Substitutions in a nanobody modelled against a HicA family toxin

The target is an addiction module toxin of the HicA family, from the Parcubacteria group.

Target sequence: MPRFGRKVFSGEETVKILVKHFGFETVKTKGSHVKCRKEVDGRRITTIVPQHKELAPGTFLSALDLAEVTKEKFLIVANKKRK

Starting nanobody, numbered sequentially like the target: DVQLQASGGGSVQAGGSLRLSCVASQNIFKDGKMGWYRQVPGSQRERVALIFLELLQYAGSVEGRFTISRDNAKNSIYLQMNNLKPEDSAVYYCRALGEYEYWGQGTQVTVSS

A model of the two together, with the target as the first chain:
Amino acid sequence: MPRFGRKVFSGEETVKILVKHFGFETVKTKGSHVKCRKEVDGRRITTIVPQHKELAPGTFLSALDLAEVTKEKFLIVANKKRK
Amino acid sequence: DVQLQASGGGSVQAGGSLRLSCVASQNIFKDGKMGWYRQVPGSQRERVALIFLELLQYAGSVEGRFTISRDNAKNSIYLQMNNLKPEDSAVYYCRALGEYEYWGQGTQVTVSS
Repeated sequence: MPRFGRKVFSGEETVKILVKHFGFETVKTKGSHVKCRKEVDGRRITTIVPQHKELAPGTFLSALDLAEVTKEKFLIVANKKRK
Repeated sequence: DVQLQASGGGSVQAGGSLRLSCVASQNIFKDGKMGWYRQVPGSQRERVALIFLELLQYAGSVEGRFTISRDNAKNSIYLQMNNLKPEDSAVYYCRALGEYEYWGQGTQVTVSS
């Protein structure tokens, strides 16, 4: 069942946006999950993103929460990637 | 509606161990972030430990002493607390974050010197 008006993000899209627009870098882990990490004011922020073609809502929201990126800010940036 | 039930608190001497359990009434731990928080009166809740997929994170004050784990078949997460110190005394709350946020009612841990 499609999500009611929401865009569904892939793991690959999510990682690209975090890296390009939110200052993360990837740290490779074994398997299909990508760990993303950045330093902010001397503390390390780490999240992990499965490389699924469609992220489940709980997975997507949890990855953003750990990244300390609001869904709203993420979506604003994601919409600007239209090229 | 989803309910979280935390248990396993109690009183122990410093250096002792406790194991906290949090069981969900539905299968909600599959795709979301889960964790343990604690609160002493007059302070804000602080994050103690979390688990999301294979990612585990701990507060620096508990790292090496506490271990979070998950059993999806039992809809449960656990917190093994070893080498307990008086400053670990608090009410411990479990949290599940997926599409919605859920909190347990808390379980008291008291560590005496």

Every structure and effect described here is a computed prediction, and none has been measured.

Round 1. The binder receives L53P and L55Y; relative to the starting design, our first reference, predicted binding deteriorates sharply. Both leucines lie in CDR2: L53 packs on target H33, I48 and P50, and L55 on the target strand at T46, T47 and I48. The variant has no reliable pose. Proline may distort the loop, or tyrosine may fit the strand poorly, but paired substitutions cannot separate these explanations.

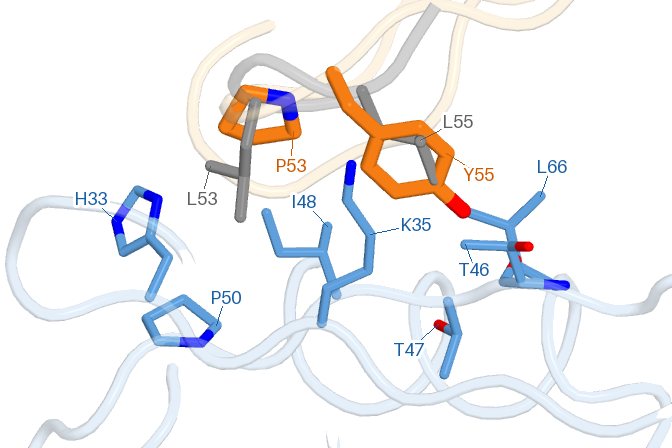
L53P and L55Y laid onto the earlier pose near target H33, T46, T47, I48 and P50, with old side chains gray, new ones orange and target residues blue. The close-ups each come from a single predicted structure, whose polar contacts are dashed; the text goes by what most predictions agree on, which may be fewer bonds.

Round 2. With D31E and L55T in place, binding is predicted to be far weaker than for the reference. D31, in CDR1, rests on target A56 and hydrogen-bonds to T59 through its backbone. The variant cannot be placed with confidence, so its contacts are unknown. Glutamate lengthens the side chain at 31, while the shorter, more polar threonine probably covers less of the strand than L55 does.

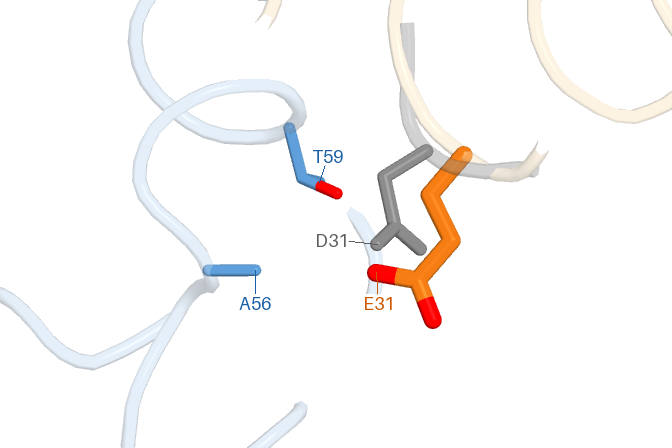
D31E beside target A56 and T59.

Round 3. The predicted verdict on Q57I and L97V is improved binding. In CDR2, Q57 gives up a hydrogen bond to the backbone of target T46 for an isoleucine that only grazes L66. In CDR3, L97 bonds to target S62 through its backbone and packs on D65, whereas valine just brushes S62. Binder K33 gains packing on S62, but D31 loses its backbone bonds to T59. These contacts do not explain the gain. The variant becomes the reference.

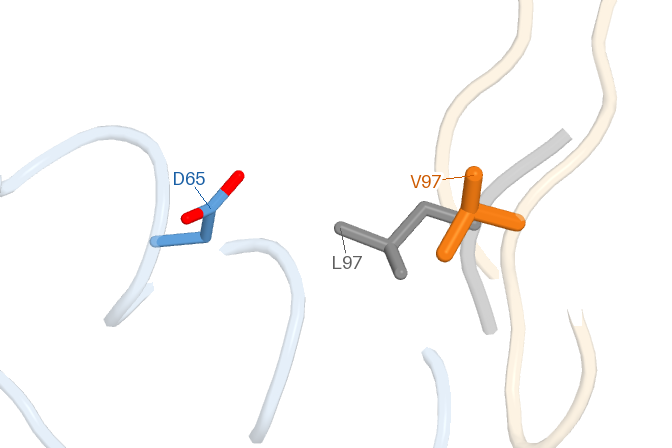
L97V beside target D65.

Round 4. Next come G32S and L55Q, and predicted binding deteriorates greatly. G32, in CDR1, lies lightly against target G58, T59 and S62, where even a small side chain might crowd the helix. Glutamine puts a polar amide where L55 offers hydrocarbon to target I48. With no dependable pose, both explanations remain conjecture, and the reference stands.

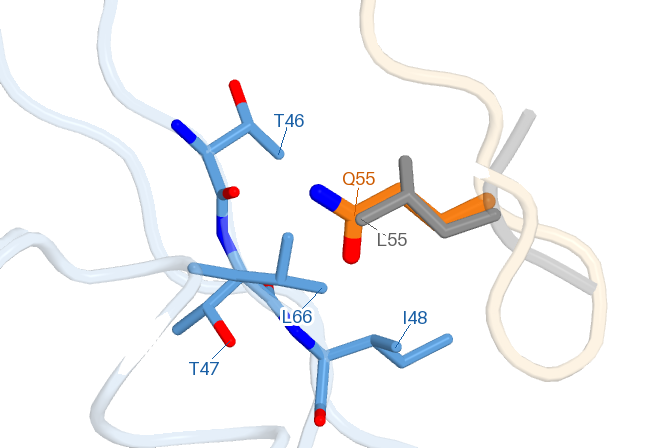
L55Q beside target T46, T47, I48 and L66.

Round 5. With L53Y and E99F, modelled binding is much weaker than for the reference. Y53 keeps the leucine's contacts with target H33, I48 and P50 and adds T59, while F99 in CDR3 packs on target P57 as the glutamate does. Elsewhere, binder K33 loses its backbone bond to S62 and its packing on D65, and binder L50 leaves L66. The added bulk may shift the binder off the helix, so a new local contact need not be a net gain.

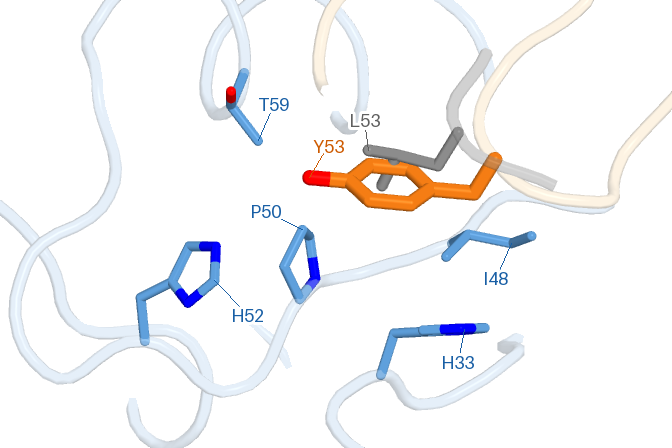
L53Y among target H33, I48, P50, H52 and T59.

Round 6. For F52D and E54I, the computed verdict is much worse binding. F52, in CDR2, spans target I48 on the strand and T59, S62, A63 and L66 on the helix. Binder E54 hydrogen-bonds to target H33 and packs on H33 and I48. No credible pose emerges. Aspartate would bring a charge into a largely nonpolar patch, and the isoleucine side chain cannot hydrogen-bond, so either could be responsible.

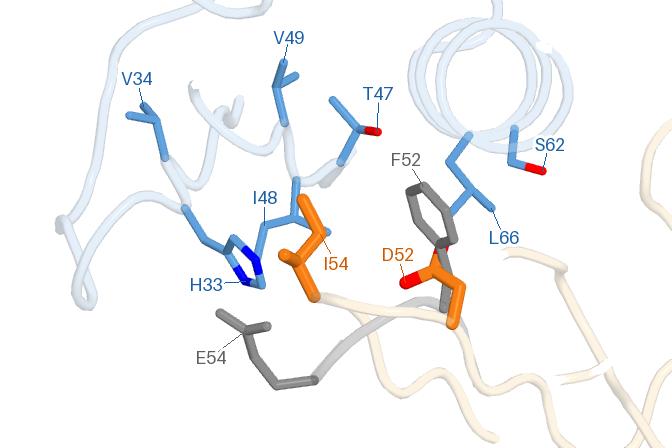
F52D and E54I laid onto the earlier pose near target H33, I48, S62 and L66.

Round 7. After K33R and E99Q, predicted binding stays about level with the reference. Arginine preserves the lysine's salt bridge to target D65 and its backbone bond to S62, adding a second bond to S62 but losing contact with L66. Q99 still packs on target P57, suggesting that this contact needs no negative charge. The exchanges appear to balance, and neither is carried forward.

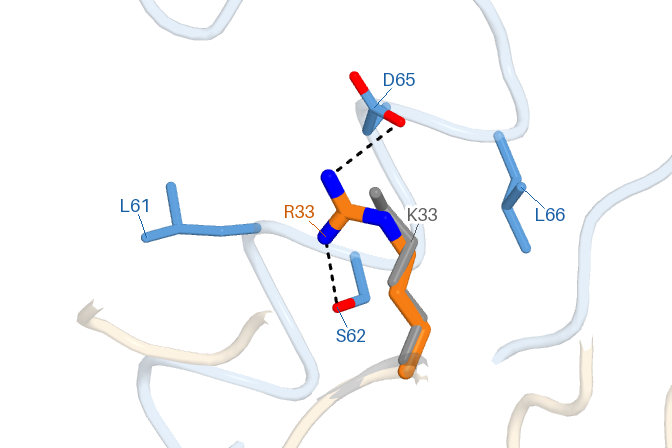
K33R beside target L61, S62, D65 and L66.

Round 8. With K33G and E54D in place, binding is predicted to be weaker. Glycine keeps only the backbone bond to target S62, giving up the D65 salt bridge and all of the lysine's packing. The shorter D54 still bonds to target H33 but no longer packs on H33 or I48. Binder D31 recovers its contacts with A56 and T59, which apparently cannot make up for trimming two side chains. The reference stays.

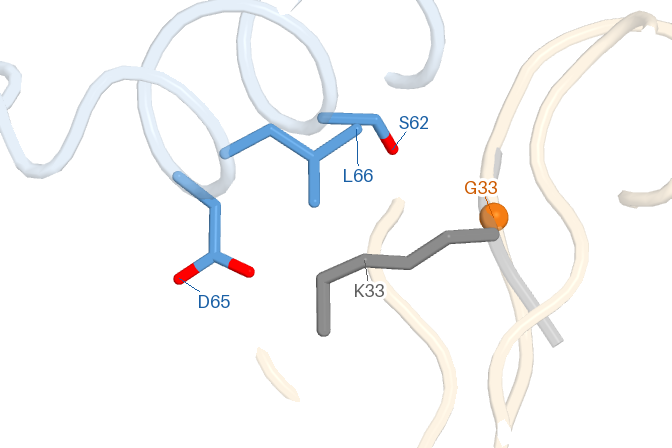
K33G beside target S62, D65 and L66.

Round 9. The modelled verdict on L50I and F52Y is worsened binding. Binder L50, in CDR2, packs on target L66, while the differently branched isoleucine makes no lasting contact. Y52 hydrogen-bonds to the backbone of target I48 and T59 but loses the packing on T59, and binder E99 leaves P57. New hydrogen bonds may not repay the cost of burying a hydroxyl, though the lost L66 contact could matter too.

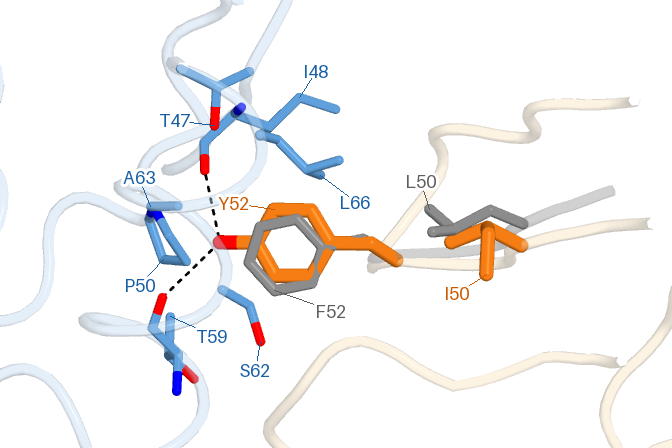
L50I and F52Y near target I48, T59, S62, A63 and L66.

Round 10. The binder takes L50N and L53M, and predicted binding deteriorates. The polar N50 scarcely reaches target L66, whereas M53 retains the leucine's partners, target H33, I48 and P50. Binder D31 regains A56 and T59, but E54 stops packing on H33 and E99 on P57. As in round 9, weaker coverage of L66 is a plausible cause, although methionine cannot be cleared. Neither substitution is kept.

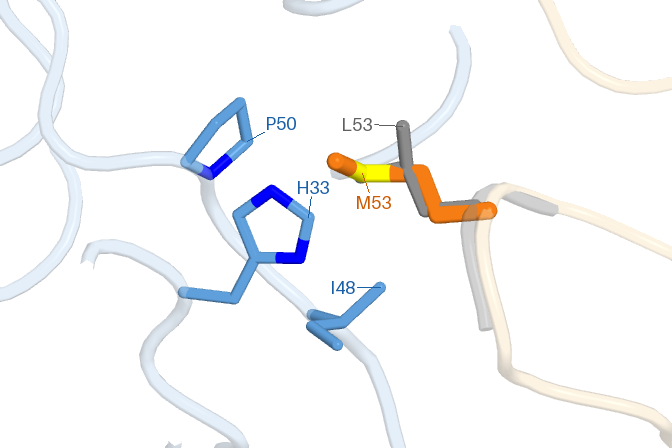
L53M beside target H33, I48 and P50.

Round 11. With K33S and G98T, computed binding is stronger than for the reference. S33 keeps the backbone bond to target S62 and adds a second bond to it, while giving up the lysine's packing and salt bridge. Binder R95 now pairs with target D65, so that charge still has a partner. In CDR3, T98 lightly touches target P57 as well as the glycine's neighbours, G58 and L61. Binder D31 gains packing on A56, and V97 on L61. This reorganization may explain the gain, and both substitutions enter the reference.

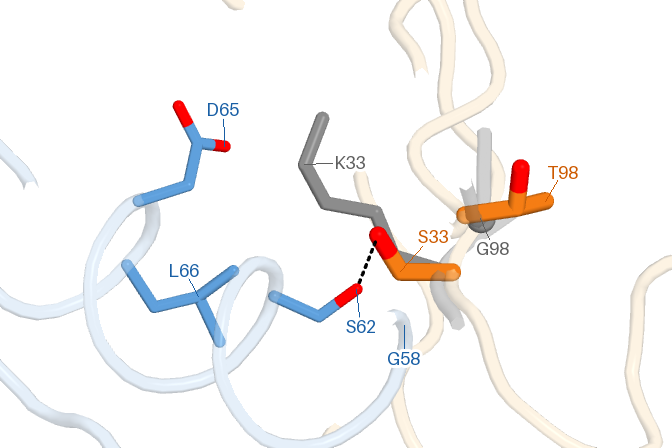
K33S and G98T near target G58, S62, D65 and L66.

Round 12. For L56I and V97L, the predicted verdict is improved binding. Position 56, in CDR2, has no persistent target contact with either side chain. The restored L97 keeps the backbone bond to target S62 and packs on D65 instead of L61. Binder D31 gains packing on G58 and bonds to the backbone of G58 and T59, which may secure CDR1 at the start of the helix. Valine may therefore have contributed little in round 3, though its surroundings have since changed. This variant is the new reference.

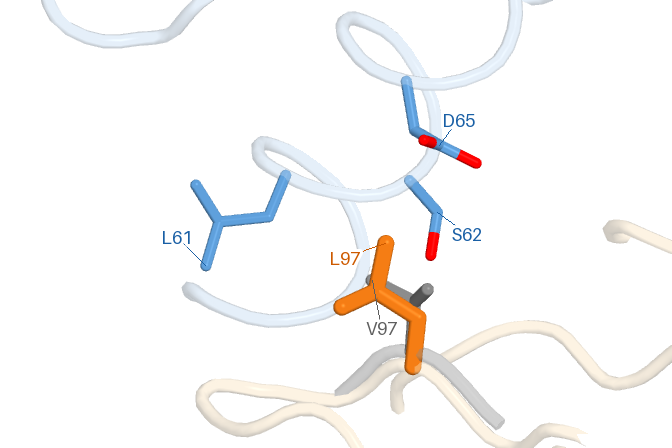
V97L beside target L61, S62 and D65.

Round 13. On introducing F52W and L55F, predicted binding deteriorates steeply. W52 keeps all the phenylalanine's partners and adds target P50. F55 holds on to target I48 and picks up H33, but abandons T46, T47 and L66, which the reference leucine covers. Binder D31 loses its packing on G58 and trades its bonds to T59 for one between backbones. The larger rings probably seat the loop differently, and the reference is retained.

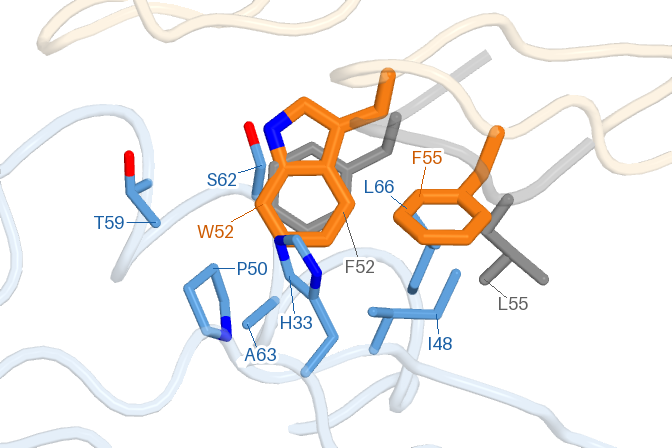
F52W and L55F among target H33, I48, P50, T59, S62, A63 and L66.

Round 14. With S33E and F52P in place, binding is expected to be far weaker, and the pose becomes uncertain. Glutamate replaces the serine bonded to target S62 and may be repelled by nearby D65. Proline removes the ring bridging target I48 and the helix, and also constrains the CDR2 backbone. Either could undo the fit.

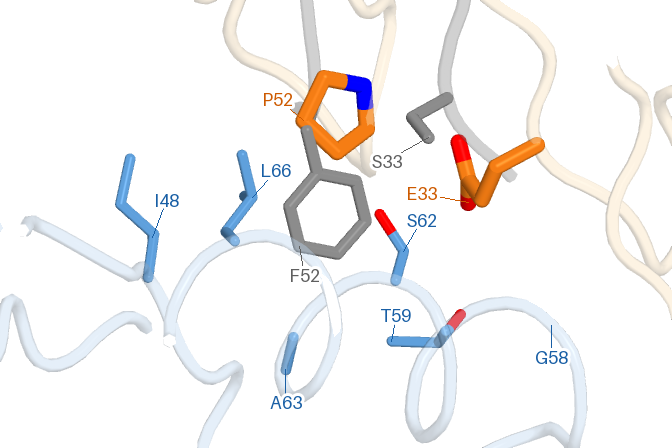
S33E and F52P near target I48, T59, S62, A63 and L66.

Round 15. The computed verdict on F52Y and L53F is worsened binding. Y52 again bonds to the backbone of target I48 and T59 while losing its packing on T59. F53 keeps target H33 and P50 but exchanges I48 for T59, and binder E54 stops packing on H33. Tyrosine at 52 has now lost ground with two different partners, which suggests, without proving, that its hydroxyl is unhelpful. The reference holds.

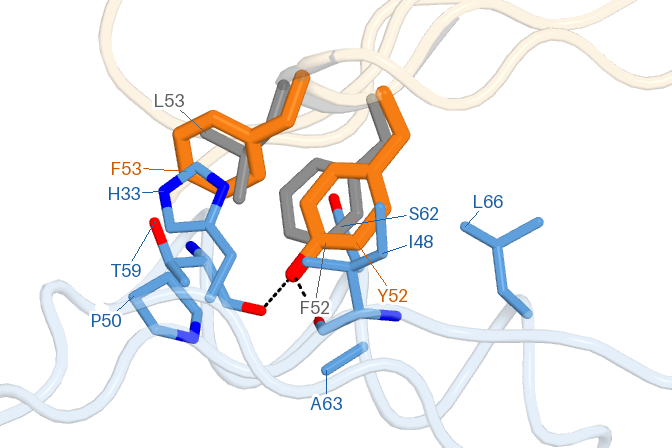
F52Y and L53F among target H33, I48, P50, T59, S62, A63 and L66.

Round 16. The substitutions are S33A and L97A, and predicted binding deteriorates severely. Both alanines keep their backbone bonds to target S62, but the serine's additional bond and the leucine's packing on D65 disappear. Binder D31 loses its hold on G58 and bonds to T59 through its own backbone instead. Main-chain bonds alone seem insufficient to seat the binder well on this helix, and the variant is set aside.

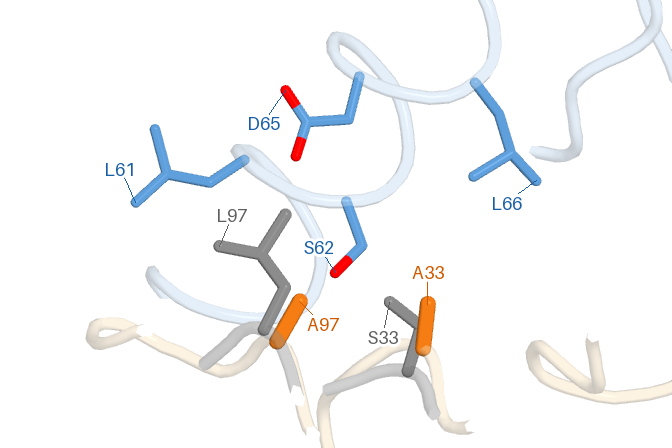
S33A and L97A near target L61, S62, D65 and L66.

Round 17. With F52L and L55H, modelled binding is far weaker than for the reference. L52 reaches only target T59 and S62, losing I48, A63 and L66. H55, like F55 earlier, contacts target H33 and I48 while leaving T46, T47 and L66. Binder R47 and I57 move onto L66, and I57 also onto I48, but D31 loses its G58 packing and bonds to T59. The new contacts appear to be poor replacements for the CDR2 core.

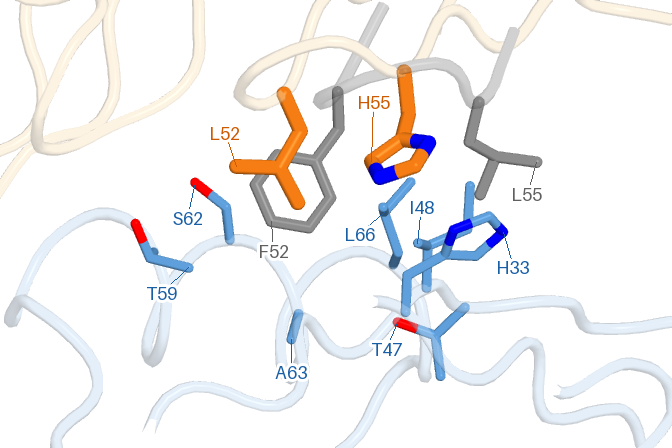
F52L and L55H among target H33, T47, I48, T59, S62, A63 and L66.

The best design overall comes from round 12 and carries K33S, L56I, Q57I and G98T, with L97 restored. Its interface is modelled with confidence, and it is predicted to bind far better than the starting nanobody.

Final sequence: DVQLQASGGGSVQAGGSLRLSCVASQNIFKDGSMGWYRQVPGSQRERVALIFLELIIYAGSVEGRFTISRDNAKNSIYLQMNNLKPEDSAVYYCRALTEYEYWGQGTQVTVSS

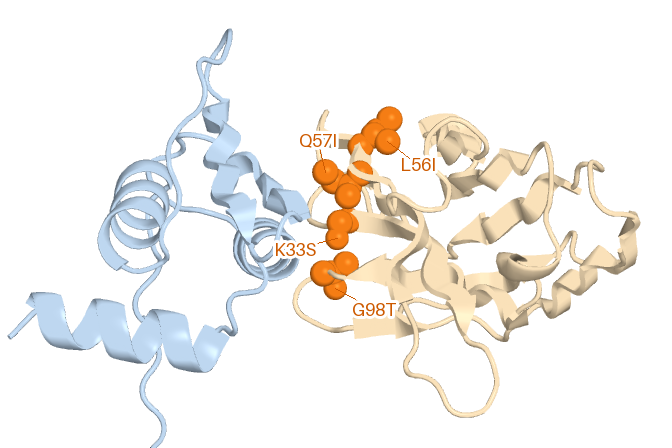
The final complex, with the target pale blue, the binder pale orange and side chains that differ from the start as orange spheres.

The predictions favor a closely fitted hydrophobic CDR2 across the target's strand and helix. Binder F52 bridges target I48 and the helix face from T59 to L66. Leucines at binder positions 50, 53 and 55 cover, respectively, target L66, the H33/I48/P50 patch, and T46 to I48 with L66. Binder E54 has the length both to bond to target H33 and to pack there.

Along the helix, the predictions favor well-placed polar groups: binder D31 at target G58 and T59, a small hydroxyl at binder 33 for S62, and positive charge for D65, supplied by R95 and framework R47. Binder L97 adds a backbone bond to S62 and packing on D65. Binder I56, I57 and T98 accompany the gains, but make little direct contact.

Substitutions always came in pairs, so individual preferences remain inferences. Within that limit, the predictions argue against replacing binder F52 or L55, putting rings at 53, losing the reach of L50 or E54, and placing glycine, alanine or glutamate at 33.